# Fitting a two-helix binder to a peptidoglycan recognition domain

The surface this binder covered was mostly loops, on a peptidoglycan recognition protein family domain from Actinomycetes. It offered exposed backbone and small side chains, bordered by charged residues. The binder was a 63-residue miniprotein with two helices and a short tail.

Target sequence: MNLITRAEWDAKKPSTGYTRLAATRGVKIHYTGGAVRADLPDAANHDHCVDLVQDIQRMHMAGGRGEKYIDLGYNMVCCPHGRTFMGRGPHALPAANGAGLNSGHYAVLALVGSSGLTEPNDDLLNALVDAIEYLREHGDAGREVKGHRDGYDTSCPGDPLYQWVRAGAKRP

Starting binder: QDEEEWEEDREIYDRIMEKLNKKFKEFNKELRALGLDKLAFIAQKIFYRYLNRLEEAFPDKEL

Predicted starting complex, target first:
């Protein structure tokens, strides 16, 4: 796993301590829900992935989802360069699955969008599998791998990524 | 044995929360269609706060 630590992406500290989860039934896969630049996967553009993760954290903590989150709402974030950013990490309650729906599954964000970059590449899929395996090993996640839409009224994580989830979330 | 009972309770809980979120979104959309945007915003904030606080109190406990 190509891990980017919170210190490495200059994460803001959580506003308070996380609620602990001893285990989950698995992981839910998310996308950004907005436009992502189509050229993000270019090797020279990894700094734009770091900027995007920082921007999402700021938006979540500022109340952009209606209520101020204590931190980025995801446990981990995966980019099209095959890297995995530490979010809330293992054993922490996420915020992204829906009101009252966060204790059952860790939340993993893929840096693709509803427009622009919509298709996951192999590097992103490898990073997603790395994140799932990490949360199973270090967070006691169960075997389920679902999309956000598998328990919430949303188009997230988009049809291309959801097809991969439904096919069994296998390493390419 | 208690793990199996807990697993079933969590599945029931998730189904209830999924339906509640869907019905709330429909209600909230109706408020906005009536021009009650401030009420819709306040209602959404209370809804999320209530459910998230409930979940935070019992993340690993029996329902």
């Amino acid at each position: 796993m190509n891990l980017i630590t919170r210190a490495e992406w200059d994460a803001k500290k959580p506003s308070t301590g996380y609620t602990r989860l001893a285990a989950t039934r698995g992981v839910k896969i998310h996308y950004t829900g907005g436009a992502v630049r189509a050229d993000l996967p270019d090797a020279a553009n990894h700094d734009h992935c770091v900027d995007l993760v920082q921007d999402i954290q700021r938006m979540h903590m500022a109340g952009g989802r209606g209520e101020k989150y204590i931190d980025l709402g995801y446990n981990m974030v995966c980019c099209p360069h095959g890297r995995t950013f530490m979010g809330r990490g293992p054993h922490a309650l996420p915020a992204a699955n829906g009101a009252g729906l966060n204790s059952g599954h860790y939340a993993v964000l893929a840096l693709v969008g509803s427009s622009g970059l919509t298709e996951p590449n192999d590097d992103l899929l490898n990073a997603l599998v790395d994140a799932i395996e990490y949360l199973r090993e270090h967070g006691d996640a169960g075997r389920e791998v679902k999309g956000h839409r598998d328990g919430y009224d949303t188009s997230c994580p988009g049809d291309p990524l959801y097809q991969w989830v439904r096919a069994g979330a296998k390493r390419p | 044995q208690d793990e199996e009972e807990w697993e079933e309770d969590r599945e029931i809980y998730d189904r209830i929360m999924e339906k509640l979120n869907k019905k709330f979104k429909e209600f909230n959309k109706e408020l906005r269609a009536l021009g009650l945007d401030k009420l819709a915003f306040i209602a959404q904030k209370i809804f999320y706060r209530y459910l998230n606080r409930l979940e935070e109190a019992f993340p690993d406990k029996e329902l």

Every structure and outcome here came from prediction, and none was confirmed by experiment. Each round edited the best design so far, called the baseline, and was compared with it.

## The tail and second helix

Round 1 made the edit D60->I in the binder's tail, where aspartate had formed a hydrogen bond to the backbone of target A22. Predicted affinity fell sharply, and the variant could not be placed reliably. Isoleucine's side chain cannot form hydrogen bonds, so the tail probably lost an anchor.

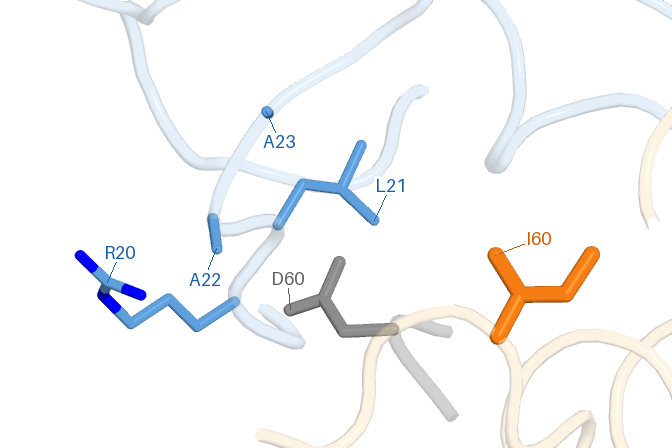
D60->I overlaid on the baseline's pose near target L21 and A22, with the old side chain gray, the new one orange and target residues blue. Only one of the repeated predictions is pictured each time, with dashes for its possible hydrogen bonds; some don't hold up in repeat predictions, and the text doesn't count them.

In round 2, K45->G removed a helix 2 lysine that had grazed target G66 and E67. The design ranked lower. Glycine stayed marginally in touch with both, but contacts shifted elsewhere: binder F47 left target A99, while binder F41 reached target G66. Glycine's flexibility may have loosened the helix.

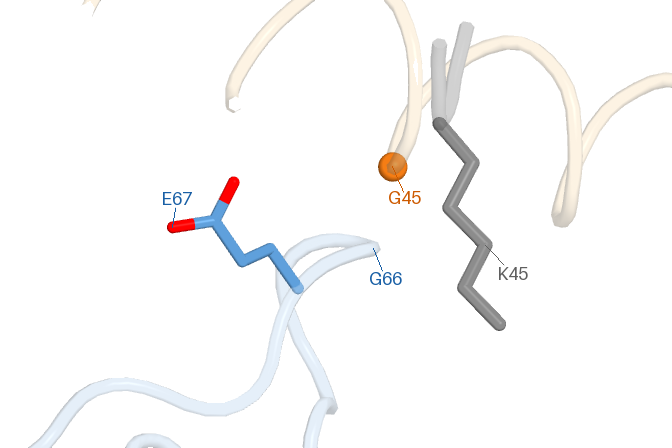
K45->G beside target G66 and E67.

Further along helix 2, round 3 tried L51->H on a leucine that had rested against target A99. This came out far behind in the prediction, with no dependable binding position. A rigid, polar ring was probably a poor partner for alanine's methyl group.

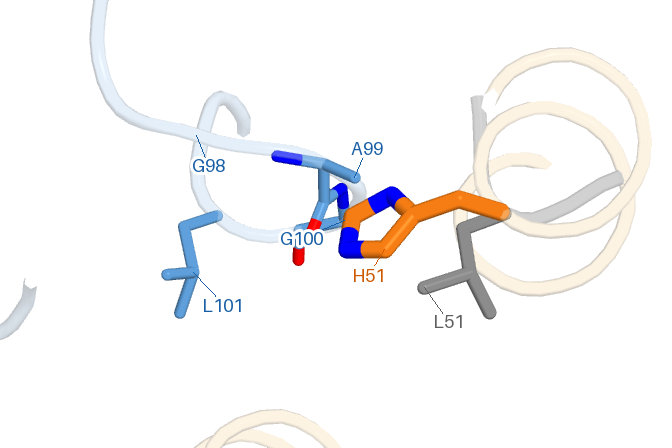
L51->H overlaid on the baseline's pose near target A99 and G100.

## The face of the first helix

Round 4 introduced K25->L in helix 1, where lysine had donated a hydrogen bond to the backbone of target D153. Computed binding dropped steeply, leaving the complex's arrangement uncertain. A purely nonpolar side chain may have been unsuited to this polar edge of the site.

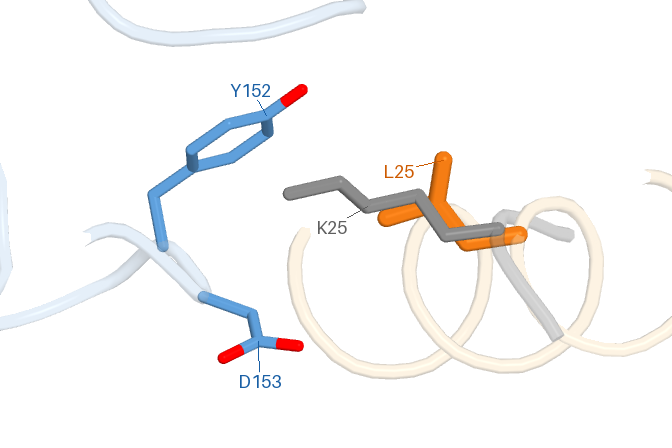
K25->L overlaid on the baseline's pose near target Y152 and D153.

Binder M17 had lain across target G100 and L101, and round 5 shortened it with M17->N. The variant ranked lower and had no convincing placement. Asparagine likely lacked both the reach and the nonpolar surface to cover that patch.

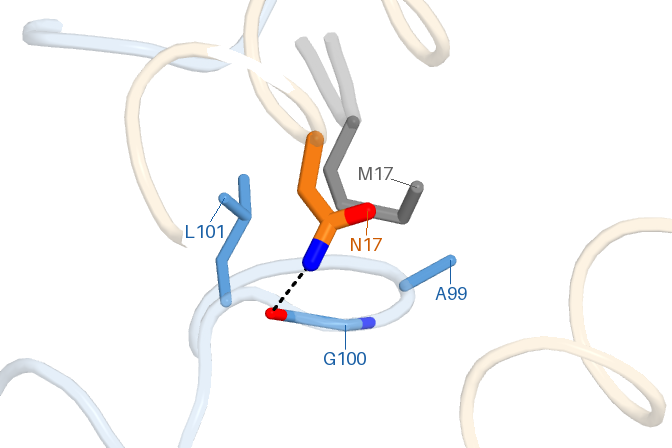
M17->N near target A99, G100 and L101.

Round 6 returned to the lysine bonded to target D153's backbone, this time with K25->H. Predicted affinity rose, and this became the baseline. Histidine gave up that bond and settled against target Y152, while binder W6 reached target A23 and binder E18 reached target L101. The lysine's bond was evidently dispensable. Unlike leucine, histidine may have suited the spot by offering a ring to the tyrosine while remaining polar.

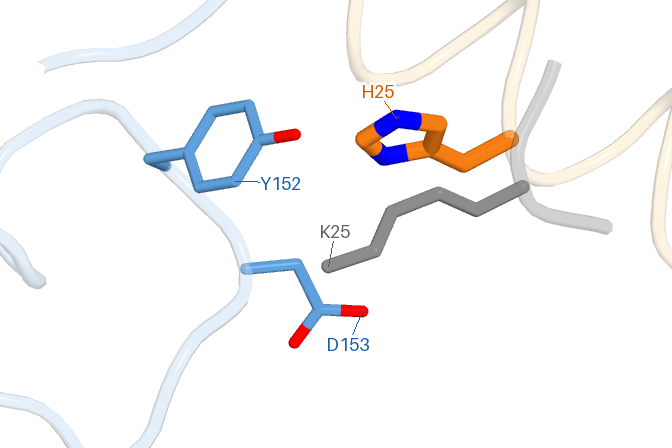
K25->H beside target Y152 and D153.

The edit in round 7 was E18->I, replacing a helix 1 glutamate that touched target L101 and G151. Computed binding went down. Isoleucine kept both neighbors, but binder W6 lost target A23 and binder F47 lost target A99. Glutamate's charge may have mattered, with target K28 nearby, although no salt bridge was seen.

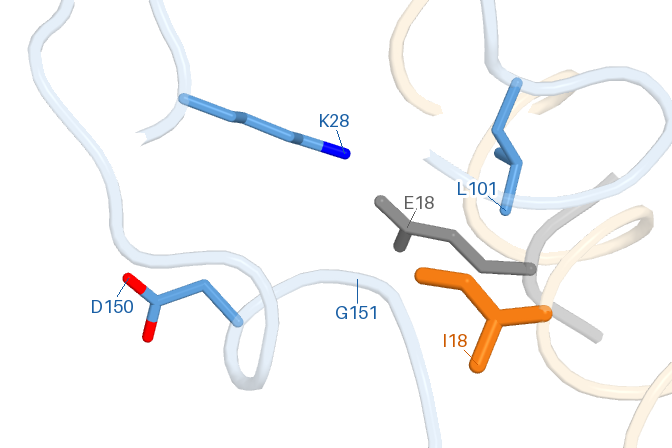
E18->I among target K28, L101, D150 and G151.

Near the start of helix 1, round 8 made W6->R, removing the tryptophan that leaned on target A23. The design came out ahead in the prediction and took over as the baseline. Arginine found no lasting partner, but binder R49 gained a salt bridge to target E67 and binder N52 bonded to target G100's backbone. The benefit may have been indirect, since the local contacts did not explain it.

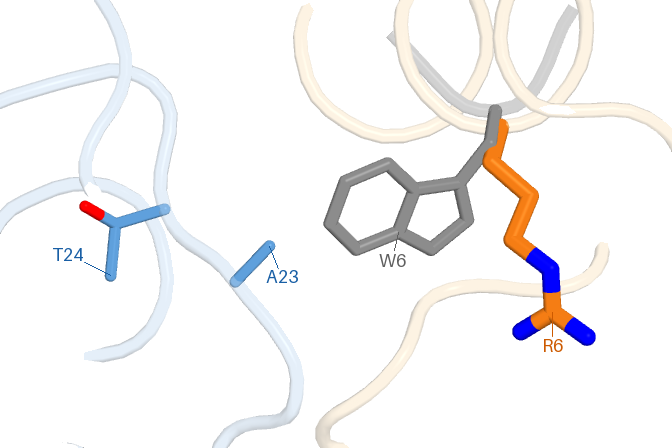
W6->R near target A23 and T24.

## Across both helices

Round 9 combined M17->T, at the methionine covering target G100 and L101, with K45->E, at the lysine skimming target E67. The pair ranked far lower, and no trustworthy complex emerged. Threonine may have been too short, and glutamate may have repelled E67, but their effects could not be separated.

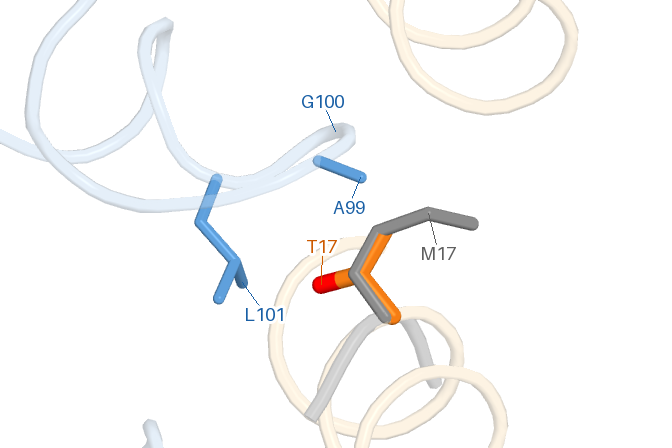
M17->T overlaid on the baseline's pose near target G100 and L101.

At the end of helix 2, round 10 tested E56->I on a glutamate that only brushed target T19 and L93. Predicted affinity fell a long way, and the binder's placement became unreliable. Such faint contacts did not account for so large a loss, though a branched, nonpolar residue might have disturbed the helix end.

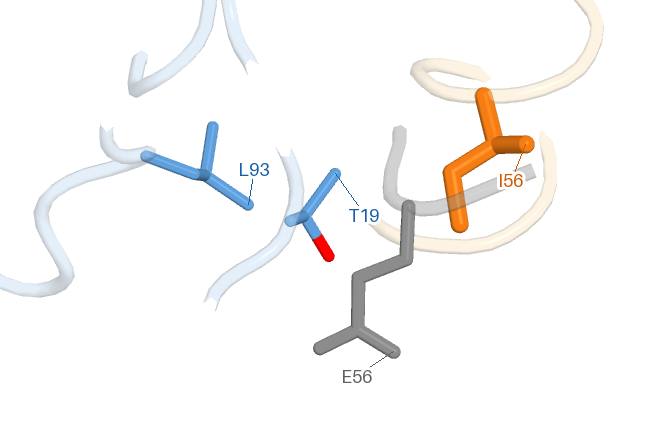
E56->I near target T19 and L93.

Round 11 paired R10->Q with K45->R. In helix 1, the arginine had sat against target R25, and in helix 2 the lysine had lightly touched target E67. Computed binding went up, and both edits entered the baseline. Q10 contacted target R25, S103 and G104 and hydrogen-bonded to S103, while binder E11 gained a salt bridge to R25. R45 remained on the fringe of target G66 and E67. Removing a positive charge beside R25 was a plausible benefit, but neither edit was tested alone.

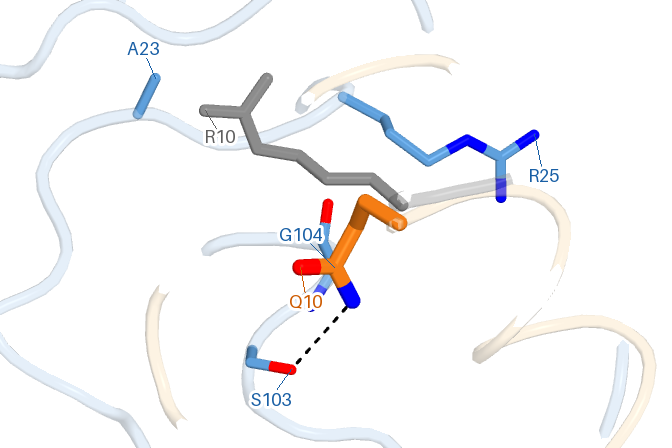
R10->Q among target R25, S103 and G104.

With L51->A, round 12 trimmed the leucine that met target A99. The result ranked much lower. Alanine still touched A99, but in the binder's tail P59 lost target T19 and K61 lost its hydrogen bond to target S103. Taken with the histidine variant, this suggested that the position needed both bulk and nonpolar character.

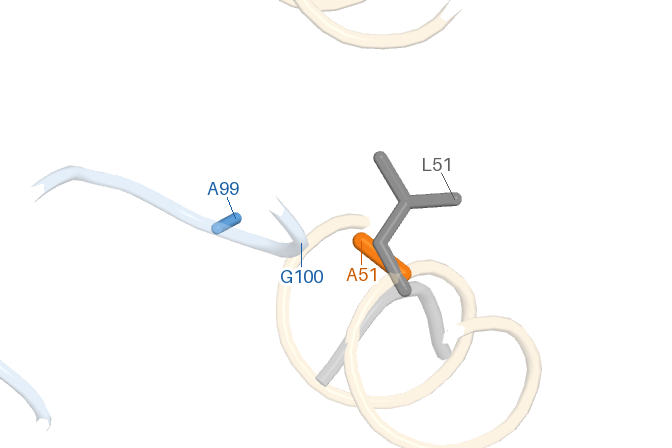
L51->A beside target A99 and G100.

Round 13 made E18->Q, neutralizing the glutamate against target L101 and G151 while keeping its shape. It came out behind in the prediction. Glutamine held the same contacts, but binder Q10 left target S103 and G104 and bonded to target R25 instead. So close a substitute strengthened the case that the negative charge was useful.

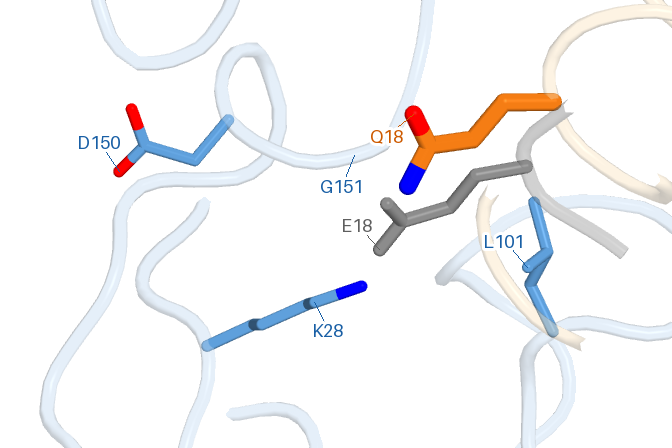
E18->Q among target K28, L101, D150 and G151.

In round 14, D14->V replaced a helix 1 aspartate that formed a salt bridge with target R25. Predicted affinity declined. Valine still touched the arginine, and binder Q10 again let go of target S103 and G104. Simple contact apparently could not replace the pairing of opposite charges.

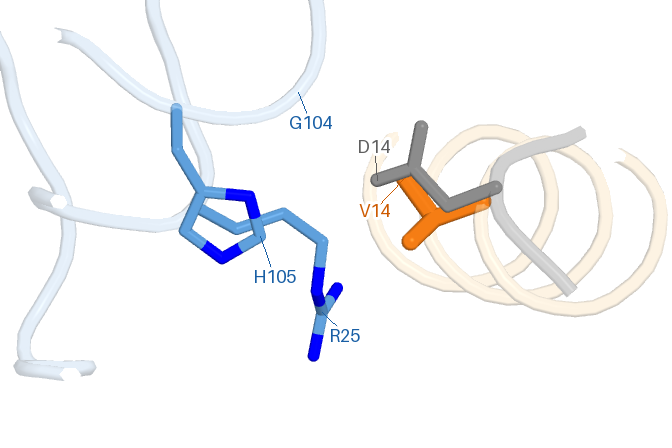
D14->V near target R25, G104 and H105.

## The margins and middle of the interface

Round 15 applied L34->A to a helix 1 leucine with no regular target partner. Computed binding was essentially unchanged, and the baseline stayed. Alanine also remained clear of the target, which probably explained the tolerance.

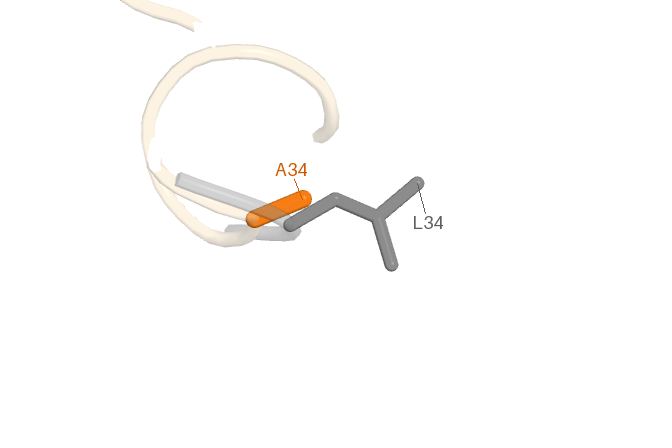
L34->A, with no target residue close enough to draw.

Round 16 brought together K29->R in helix 1 and F58->H in the tail, where neither original residue had consistently contacted the target. The design fell far behind in the prediction. R29 gained a salt bridge to target D153, H58 found no partner, and binder Q10 lost some contact with target S103. Phenylalanine may have supported the binder's own fold, but either edit could have caused the drop.

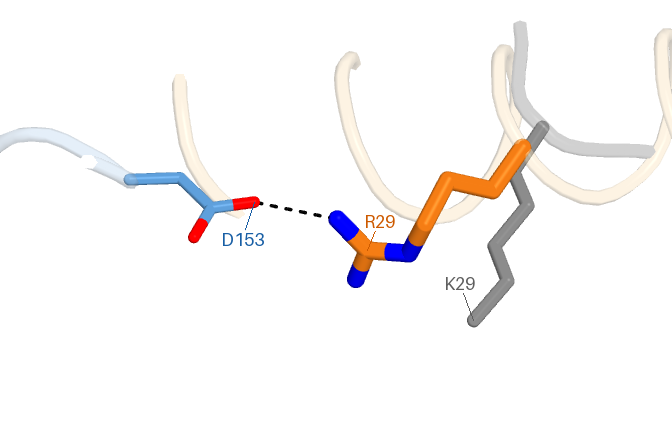
K29->R beside target D153.

Round 17 repeated L34->A and added Q44->K in helix 2, both at residues without a persistent target contact. The variant ranked about level with the baseline and was not kept. Neither new side chain engaged the target, so both positions seemed peripheral.

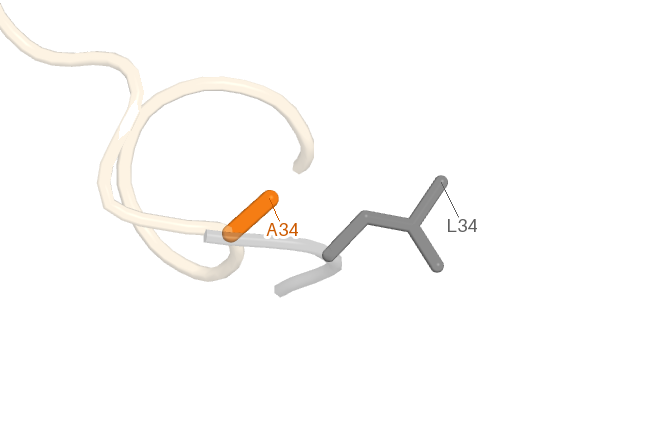
L34->A, shown without target residues because none lay close enough.

Round 18 retried E18->I on the current baseline, where glutamate still touched target L101 and G151. Predicted affinity dropped heavily, by a wider margin than in round 7. Isoleucine retained both contacts and binder H25 bonded to target Y152, but binder Q10 moved from target S103 and G104 into a hydrogen bond with R25. As with glutamine, losing the charge may have altered how helix 1 sat.

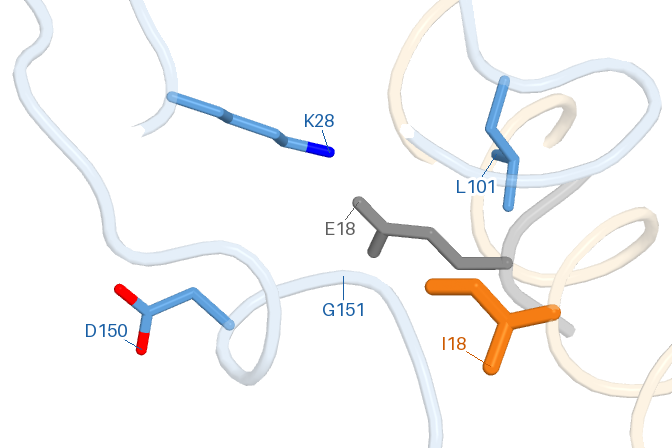
E18->I near target K28, L101, D150 and G151.

Round 19 joined E18->I with L51->A, changing the glutamate on target L101 and G151 and the leucine on target A99. The combination ranked far lower. The binder shifted on the target: I18 kept only G151, A51 still met A99, and Q10 lost S103 and G104. A new salt bridge between binder K22 and target D153 did not compensate. Each edit had also lowered predicted binding alone.

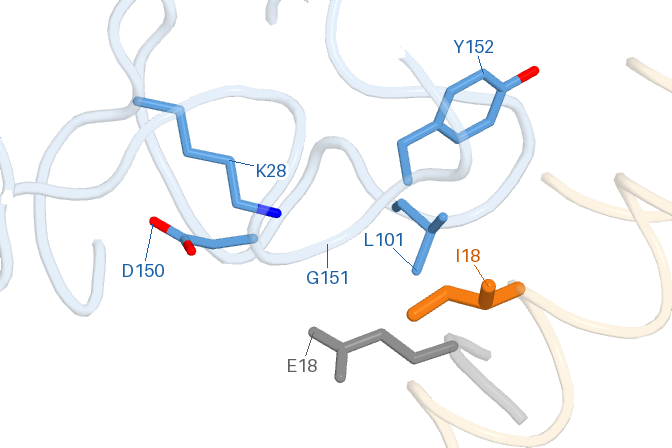
E18->I among target L101, G151 and Y152.

## What this surface asks of a binder

The best design came from round 11 and carried W6->R, R10->Q, K25->H and K45->R. It ranked far higher than the start, with a confidently predicted interface.

Final binder: QDEEEREEDQEIYDRIMEKLNKKFHEFNKELRALGLDKLAFIAQRIFYRYLNRLEEAFPDKEL

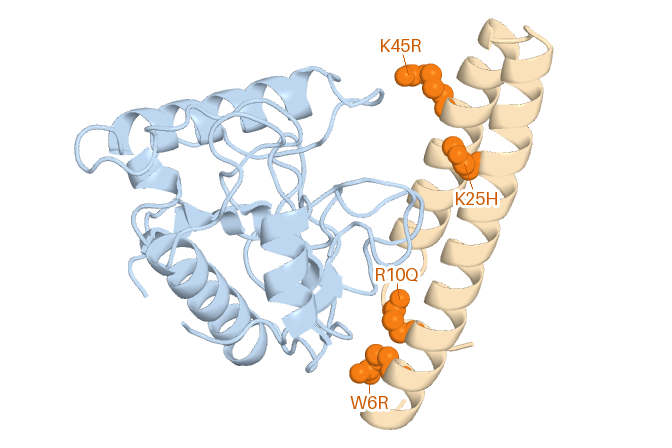
The final complex, with the target pale blue, the binder pale orange and side chains that differ from the start as orange spheres.

The predictions favored substantial nonpolar side chains over the target's A99 to L101 loop: methionine at binder position 17 and leucine at 51, accompanied by F47 and Y48. Around them, binder Y13, N21, N52 and E55 hydrogen-bonded to the target's exposed backbone from A99 to S103, although those positions were never edited. In the tail, they favored aspartate at 60, bonded to target A22's backbone.

Target R25 was best met by acidic or neutral polar groups, with binder E11 and D14 forming salt bridges and Q10 reaching toward target S103. The predictions also preferred glutamate at binder positions 18 and 56, histidine at 25, arginine over tryptophan at 6, and a basic residue at 45, while 34 and 44 tolerated the changes tried.

They disfavored shrinking the central nonpolar residues or making them polar, putting glycine at 45, and replacing the polar residues at 14, 18, 25, 56 or 60 with branched hydrocarbon side chains. Preserving a contact, or even adding a salt bridge, was no guarantee of better predicted binding.